User: What surface does this 79-residue minibinder cover on its target, a beta-ketoacyl synthase N-terminal domain-containing protein from Neisseriaceae?

Target: MLSASVSDTVFYLNAAHVYRAAADDTDAELRRRLKQQYDIDARRLSRFTQLVLLGALPLQNGLPPDTAVYLASPFSSPGKIIRLREKLHRDNLPSPLDFMANLHNAATFHLMQALGCHGSSVFAAADASHPARPLYPTLNHLLAHPEHSVLLGWAYEQQQPGESEGSLWWHLSCRPGGNDIACLRWANHTETTTAPPPAADGAFFDSALAFHRLAADHGLTLPSDGIFPALQIRPSAA

Starting binder: MKDYPPGPVRTHLIEFPKNRKKVEIEFTKLDSGNVEVKLRAFKYDDSGAELIFFELFGNFDPEEADKIIDFIEEVKNLN

Co-folded model of the target and the binder:
Amino acid sequence: MLSASVSDTVFYLNAAHVYRAAADDTDAELRRRLKQQYDIDARRLSRFTQLVLLGALPLQNGLPPDTAVYLASPFSSPGKIIRLREKLHRDNLPSPLDFMANLHNAATFHLMQALGCHGSSVFAAADASHPARPLYPTLNHLLAHPEHSVLLGWAYEQQQPGESEGSLWWHLSCRPGGNDIACLRWANHTETTTAPPPAADGAFFDSALAFHRLAADHGLTLPSDGIFPALQIRPSAA
Amino acid sequence: MKDYPPGPVRTHLIEFPKNRKKVEIEFTKLDSGNVEVKLRAFKYDDSGAELIFFELFGNFDPEEADKIIDFIEEVKNLN
Repeated sequence: MLSASVSDTVFYLNAAHVYRAAADDTDAELRRRLKQQYDIDARRLSRFTQLVLLGALPLQNGLPPDTAVYLASPFSSPGKIIRLREKLHRDNLPSPLDFMANLHNAATFHLMQALGCHGSSVFAAADASHPARPLYPTLNHLLAHPEHSVLLGWAYEQQQPGESEGSLWWHLSCRPGGNDIACLRWANHTETTTAPPPAADGAFFDSALAFHRLAADHGLTLPSDGIFPALQIRPSAA
Repeated sequence: MKDYPPGPVRTHLIEFPKNRKKVEIEFTKLDSGNVEVKLRAFKYDDSGAELIFFELFGNFDPEEADKIIDFIEEVKNLN
């Protein structure tokens, strides 16, 4: 049984935003939008960073300066990560996590500077089959600091033609707002009403979007997977 | 973790044998007083090889870092 303070805590999805790049969203078009809408000179920013900014910046209004940013993205490929880890161990090279963290730290650094926020900056790698997993460390953050806000992003830059790309962002806190999208709470492992997690049937970003729509429109109860407890998500507008 | 000097602090290995999973967590105390956390969650594929299914890397204050351990251990004790 989770402790009473953990099981009694309610988290809120206060706001969300999605930037989904269109087929004609060239790097030049992304830079133009960032300059026109936010006065950001993106000429030296990667496409991935530009997608991160375009998804998150609409949530800028009202963020406390101690807001933390959590950025989630997939492994390059599951088999490649396994083989890379084996090679790095054998050859005494830097870990794949350190390499991926450096790539994503640039994106979160630029985002936090644009937002004027100085909180924690965290990278998470997760596969498309369980898009909710990056949420768990953000809720743990809010248990430690219930006064904070957290921005959690799912971001993906297209690797293969036809894949969706963009970023989806959630503003999470322990404080109810006037227009909350959902509330979230940890559930005991004996929870009797569960919905299965969304099936992974596409690219990482499509799975994140499907998870967001399910959470926002219908709600769900994510079952415990033995490492993470069950999580209830209920839309506020029922 | 607030009392630790800068440098590598420790590695935790937390096993979930009923679920055939484990979590490795590395903590490094930084000069700033924050804690760098590297977390890896593993499951096994059909051949029995380890497969990473979740990684986390970030800077946390010492209370956040302690909370990561406490939360995972609390979940382990439920299983």

Expert: It covers an exposed strand around target F123, neighboring helices, and the loop from D225 to P229. The binder's fourth strand pairs with that target strand, while its helix lies across target L143 and W186. All structures and outcomes here are computed, so they are plausible but experimentally unverified.

User: K to R at position 67 would impair recognition of the target. True?

Expert: Not true; predicted recognition improves, making this the running best. On the binder's helix, lysine lies against target L143 and A144, while arginine touches A144. Binder K21 also gains a salt bridge to target D225, so the benefit may be indirect.

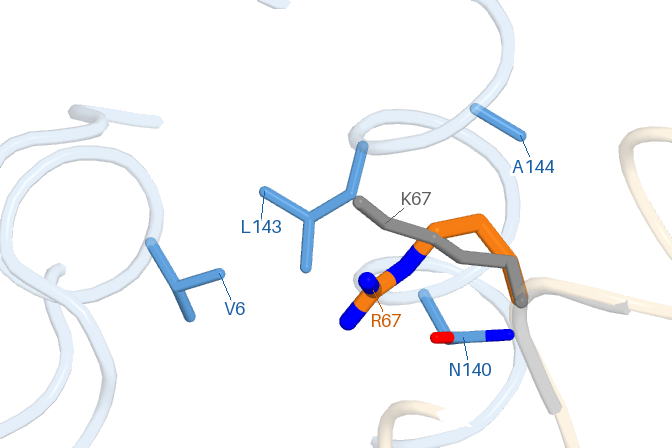
K to R at position 67 near target N140, L143 and A144, with the old side chain gray, the new orange and target residues blue. The close-ups each come from a single predicted structure, whose polar contacts are dashed; the text goes by what most predictions agree on, which may be fewer bonds.

User: How does this combination look: F to Y at position 16, E to R at 50, I to M at 52, and N to Y at 79?

Expert: Poor; predicted binding deteriorates. Binder Y16 keeps the old contacts, R50 pairs with target E86, and M52 reaches target L97. However, the binder's last residue loses its hydrogen bond to target G226, and the K21 salt bridge disappears. No single mutation can be blamed.

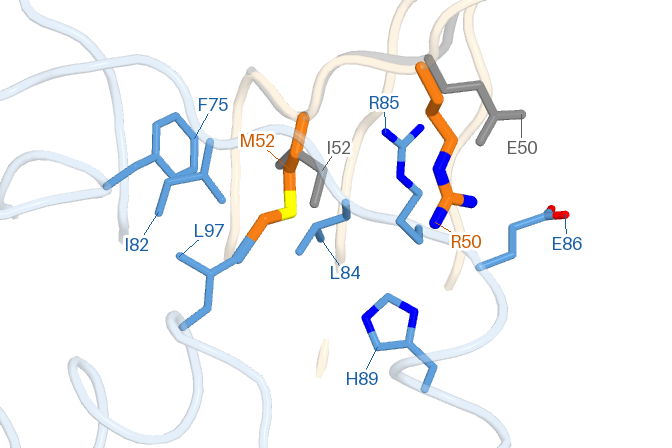
I to M at position 52 and E to R at 50, with target F75, E86 and L97.

User: Is the mutant with E to F at position 26, F to M at 54, E to Y at 64, and F to W at 71 a weaker or stronger partner?

Expert: Far weaker, the predictions suggest, with no reliable placement on the target. Binder F54 normally nestles among target A124, P134, P137 and F228, and binder F71 against target L143 and W186. Reshaping either hydrophobic fit could be costly, but the effects are inseparable.

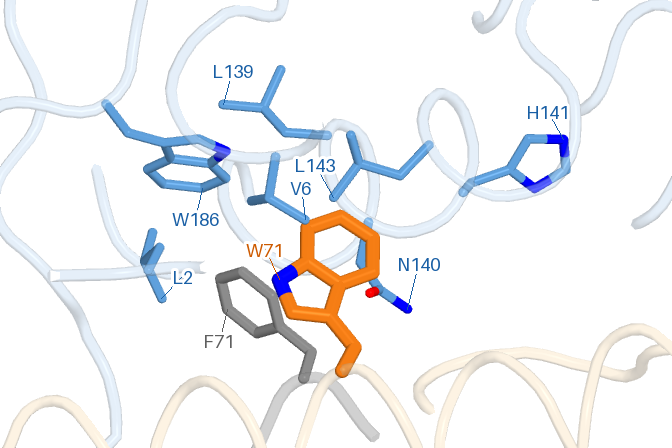
F to W at position 71, laid onto the earlier pose near target L143 and W186.

User: Where does D to S at position 61 stand relative to the running best?

Expert: Behind it in predicted binding. The aspartate, in a binder loop, hydrogen-bonds to target H145. Serine, shorter and uncharged, only grazes that histidine, which probably explains the loss.

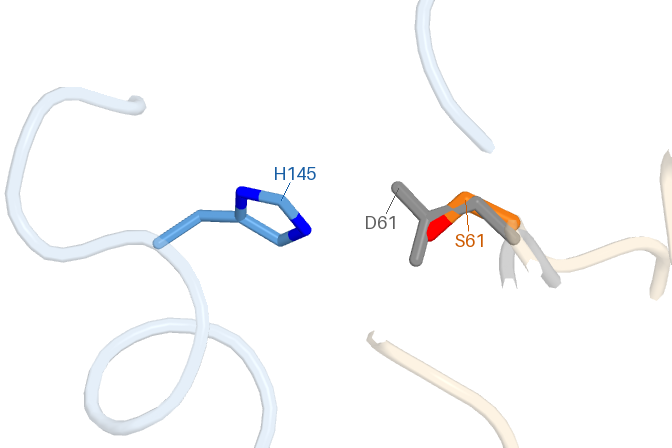
D to S at position 61 beside target H145.

User: Any binding penalty from L to A at position 56?

Expert: Yes, a large predicted penalty, and the binder's position becomes uncertain. Leucine extends from the pairing strand onto target V122 and P137. Alanine probably leaves that hydrophobic space unfilled.

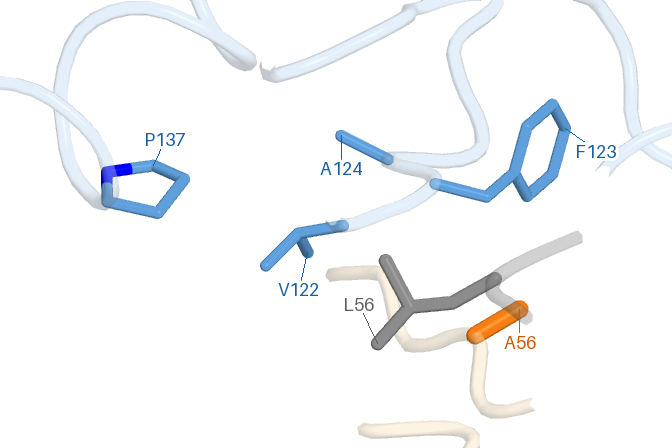
L to A at position 56 near target V122 and P137.

User: Combining R to E at position 40, A to S at 41, L to F at 51, and E to I at 64 would impair recognition. True?

Expert: True, predicted recognition suffers. Binder E40 replaces a like-charge encounter with target R85 with a salt bridge, but leaves target L97. Binder I64 cannot make glutamate's hydrogen bonds to target S120 and H141. Positions 41 and 51 keep their contacts, and the cause remains unresolved.

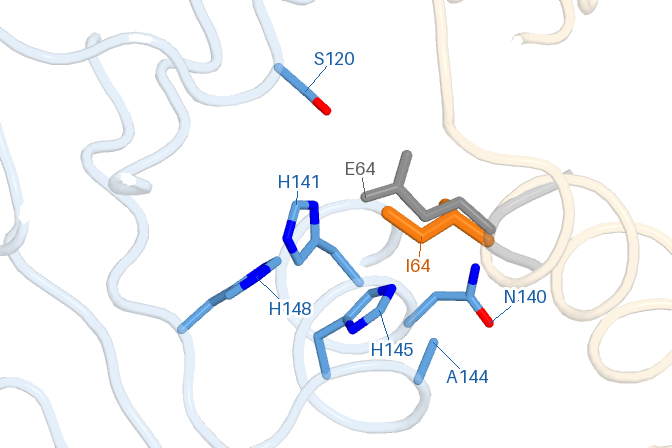
E to I at position 64 near target S120, H141 and H145.

User: How does F to W at position 16 look for binding?

Expert: Very poor in the model. Both rings, on the binder's first strand, rest on target G226 and I227, and tryptophan adds a backbone hydrogen bond to G226. But binder N19 loses G226 and K21 loses its salt bridge, suggesting that extra bulk disturbs the neighbors.

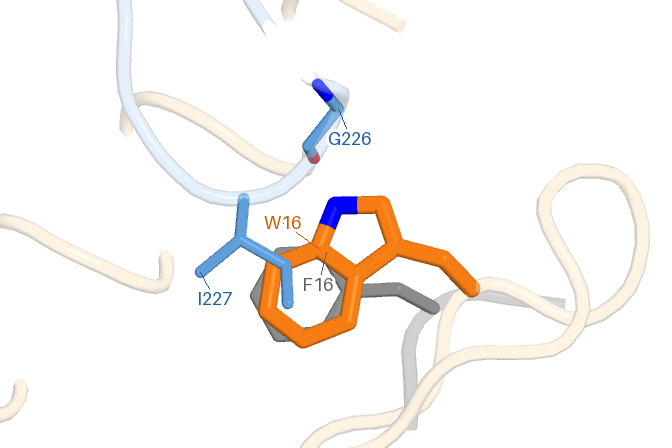
F to W at position 16 against target G226 and I227.

User: Does A to V at position 41 make a weaker or stronger partner?

Expert: A much weaker one, by prediction. Alanine on the binder's third strand just brushes target I227, whereas valine presses against it. The contacts don't explain the drop, though crowding is possible.

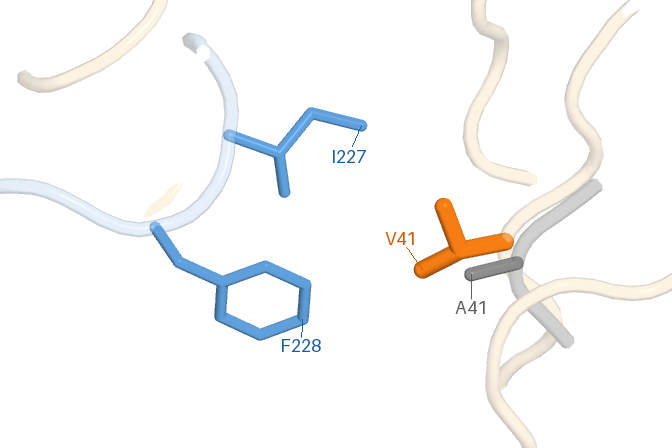
A to V at position 41 near target I227 and F228.

User: Where does K to R at position 21 stand against the running best?

Expert: Far behind in modelled binding. Lysine on the binder's second strand forms the salt bridge with target D225. Arginine instead hydrogen-bonds to that residue's backbone and lies along target G226 and I227. Binder I52, F53 and F54 also lose packing contacts, so keeping the charge seems insufficient.

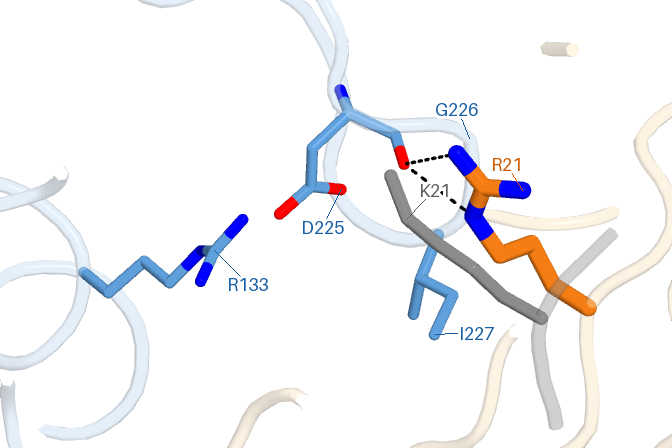
K to R at position 21 near target R133, D225 and I227.

User: Any penalty from F to G at position 42?

Expert: Yes, a predicted penalty. Binder F42 only skims target R85, and glycine makes no lasting contact. Because glycine is flexible and favors strands poorly, it may loosen the binder's sheet.

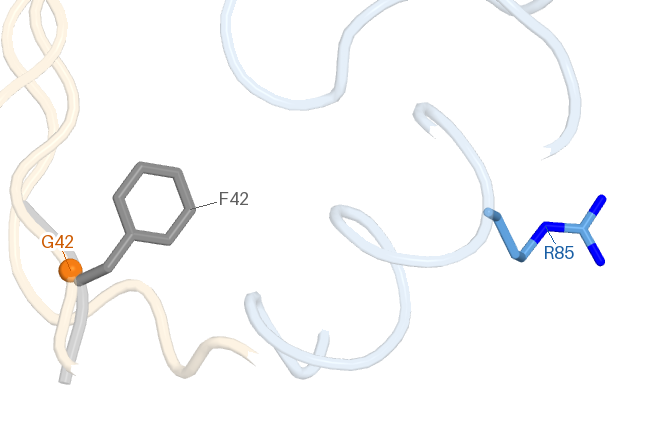
F to G at position 42 beside target R85.

User: R to E at position 40, on its own, would impair recognition. True?

Expert: True, and severely in the prediction, which finds no dependable arrangement. Glutamate might seem to suit target R85, yet both mutants carrying it fall behind. Arginine's contact with target L97 may matter more than charge matching.

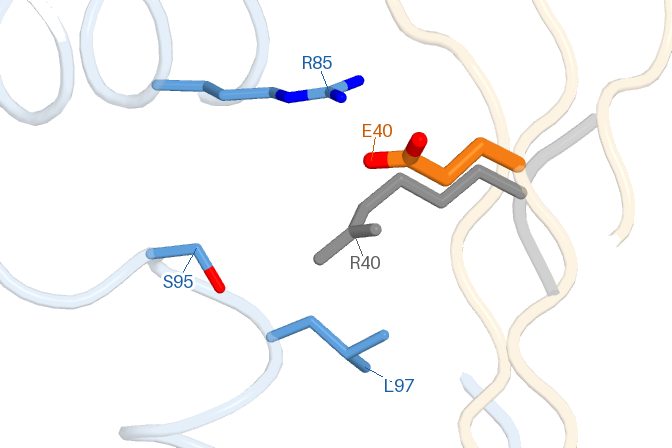
R to E at position 40, laid onto the earlier pose near target R85, S95 and L97.

User: How does N to H at position 19 look?

Expert: Promising: predicted binding improves, and this becomes the running best. Both side chains touch target G226 from a binder loop. The flat ring may sit better against glycine's exposed backbone, but the contacts show no difference.

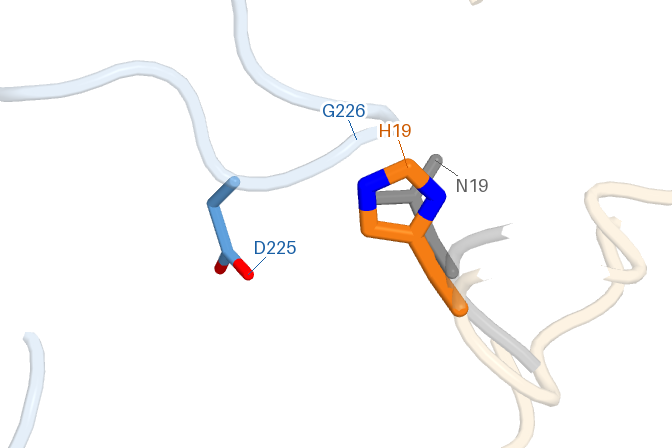
N to H at position 19 near target D225 and G226.

User: Is the mutant with F to Y at position 57, E to V at 64, E to R at 73, and L to A at 78 weaker or stronger?

Expert: Stronger, by prediction, so all these mutations carry forward. Binder Y57 keeps its backbone pairing with target F123 and adds contact with L97. Binder V64 trades hydrogen bonds for packing against target H141, while binder E63 engages target H145. Binder A78 leaves target L2 but gains a backbone hydrogen bond to M1, and binder R73 makes no steady contact. The credit belongs to the group.

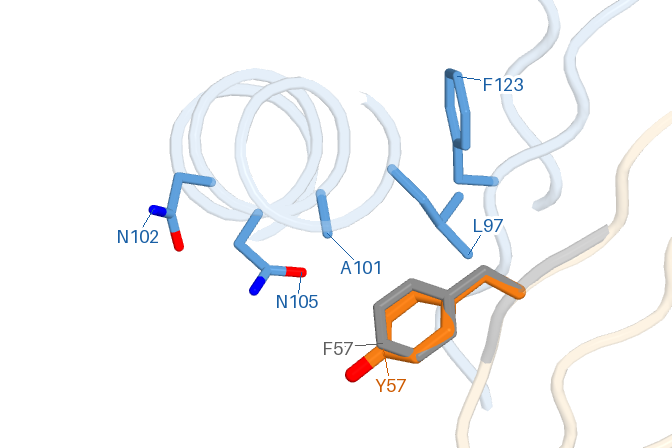
F to Y at position 57 near target L97, A101 and F123.

User: Where does I to F at position 72 stand relative to the running best?

Expert: About level in predicted binding, so isoleucine stays. It has no persistent target contact from the binder's helix, and phenylalanine only brushes target I227, probably too lightly to help.

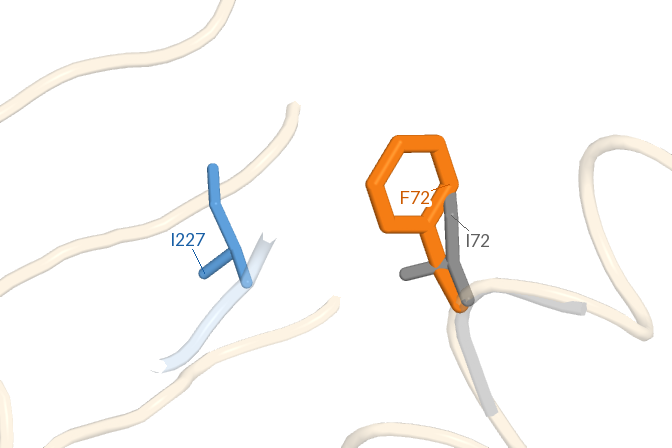
I to F at position 72 near target I227.

User: Any penalty from F to L at position 16, L to F at 56, E to I at 63, and V to A at 75?

Expert: Yes, a large computed one. Binder L16 scarcely reaches target G226 and I227, and F56 shifts from target V122 to A124. Binder I63 loses the hydrogen bond to target H145, and A75 loses target P229. Any of these could contribute.

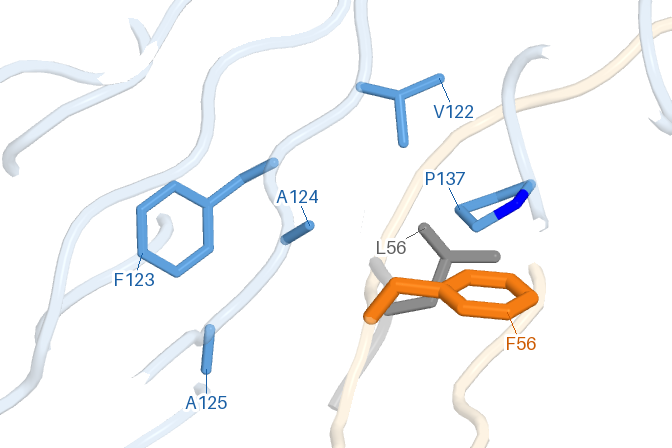
L to F at position 56 near target V122, A124 and P137.

User: Which design is best overall, and what does this target want?

Expert: The best, predicted to bind far better than the start, carries H19, Y57, V64, R67, R73 and A78: MKDYPPGPVRTHLIEFPKHRKKVEIEFTKLDSGNVEVKLRAFKYDDSGAELIFFELYGNFDPEVADRIIDFIREVKNAN

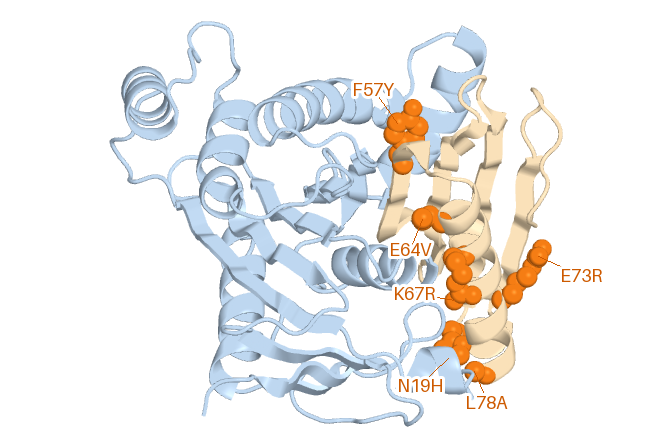
The final complex, target pale blue and binder pale orange, with side chains that differ from the start as orange spheres.

The predictions favor a binder strand paired with target F123 and A125, carrying F54, L56 and an aromatic at 57 to cover the hydrophobic surface. At the target's D225 loop, they favor binder F16, H19, K21 and a small A41. Binder D61 and E63 supply hydrogen bonds to target H145, while R67, F71 and V75 seat the helix.

They disfavor shrinking binder L56, shortening D61, putting glycine at 42 or reversing the charge at 40. They also warn against tryptophan at 16, arginine at 21 and valine at 41, where added bulk brings new contacts but much poorer predicted binding.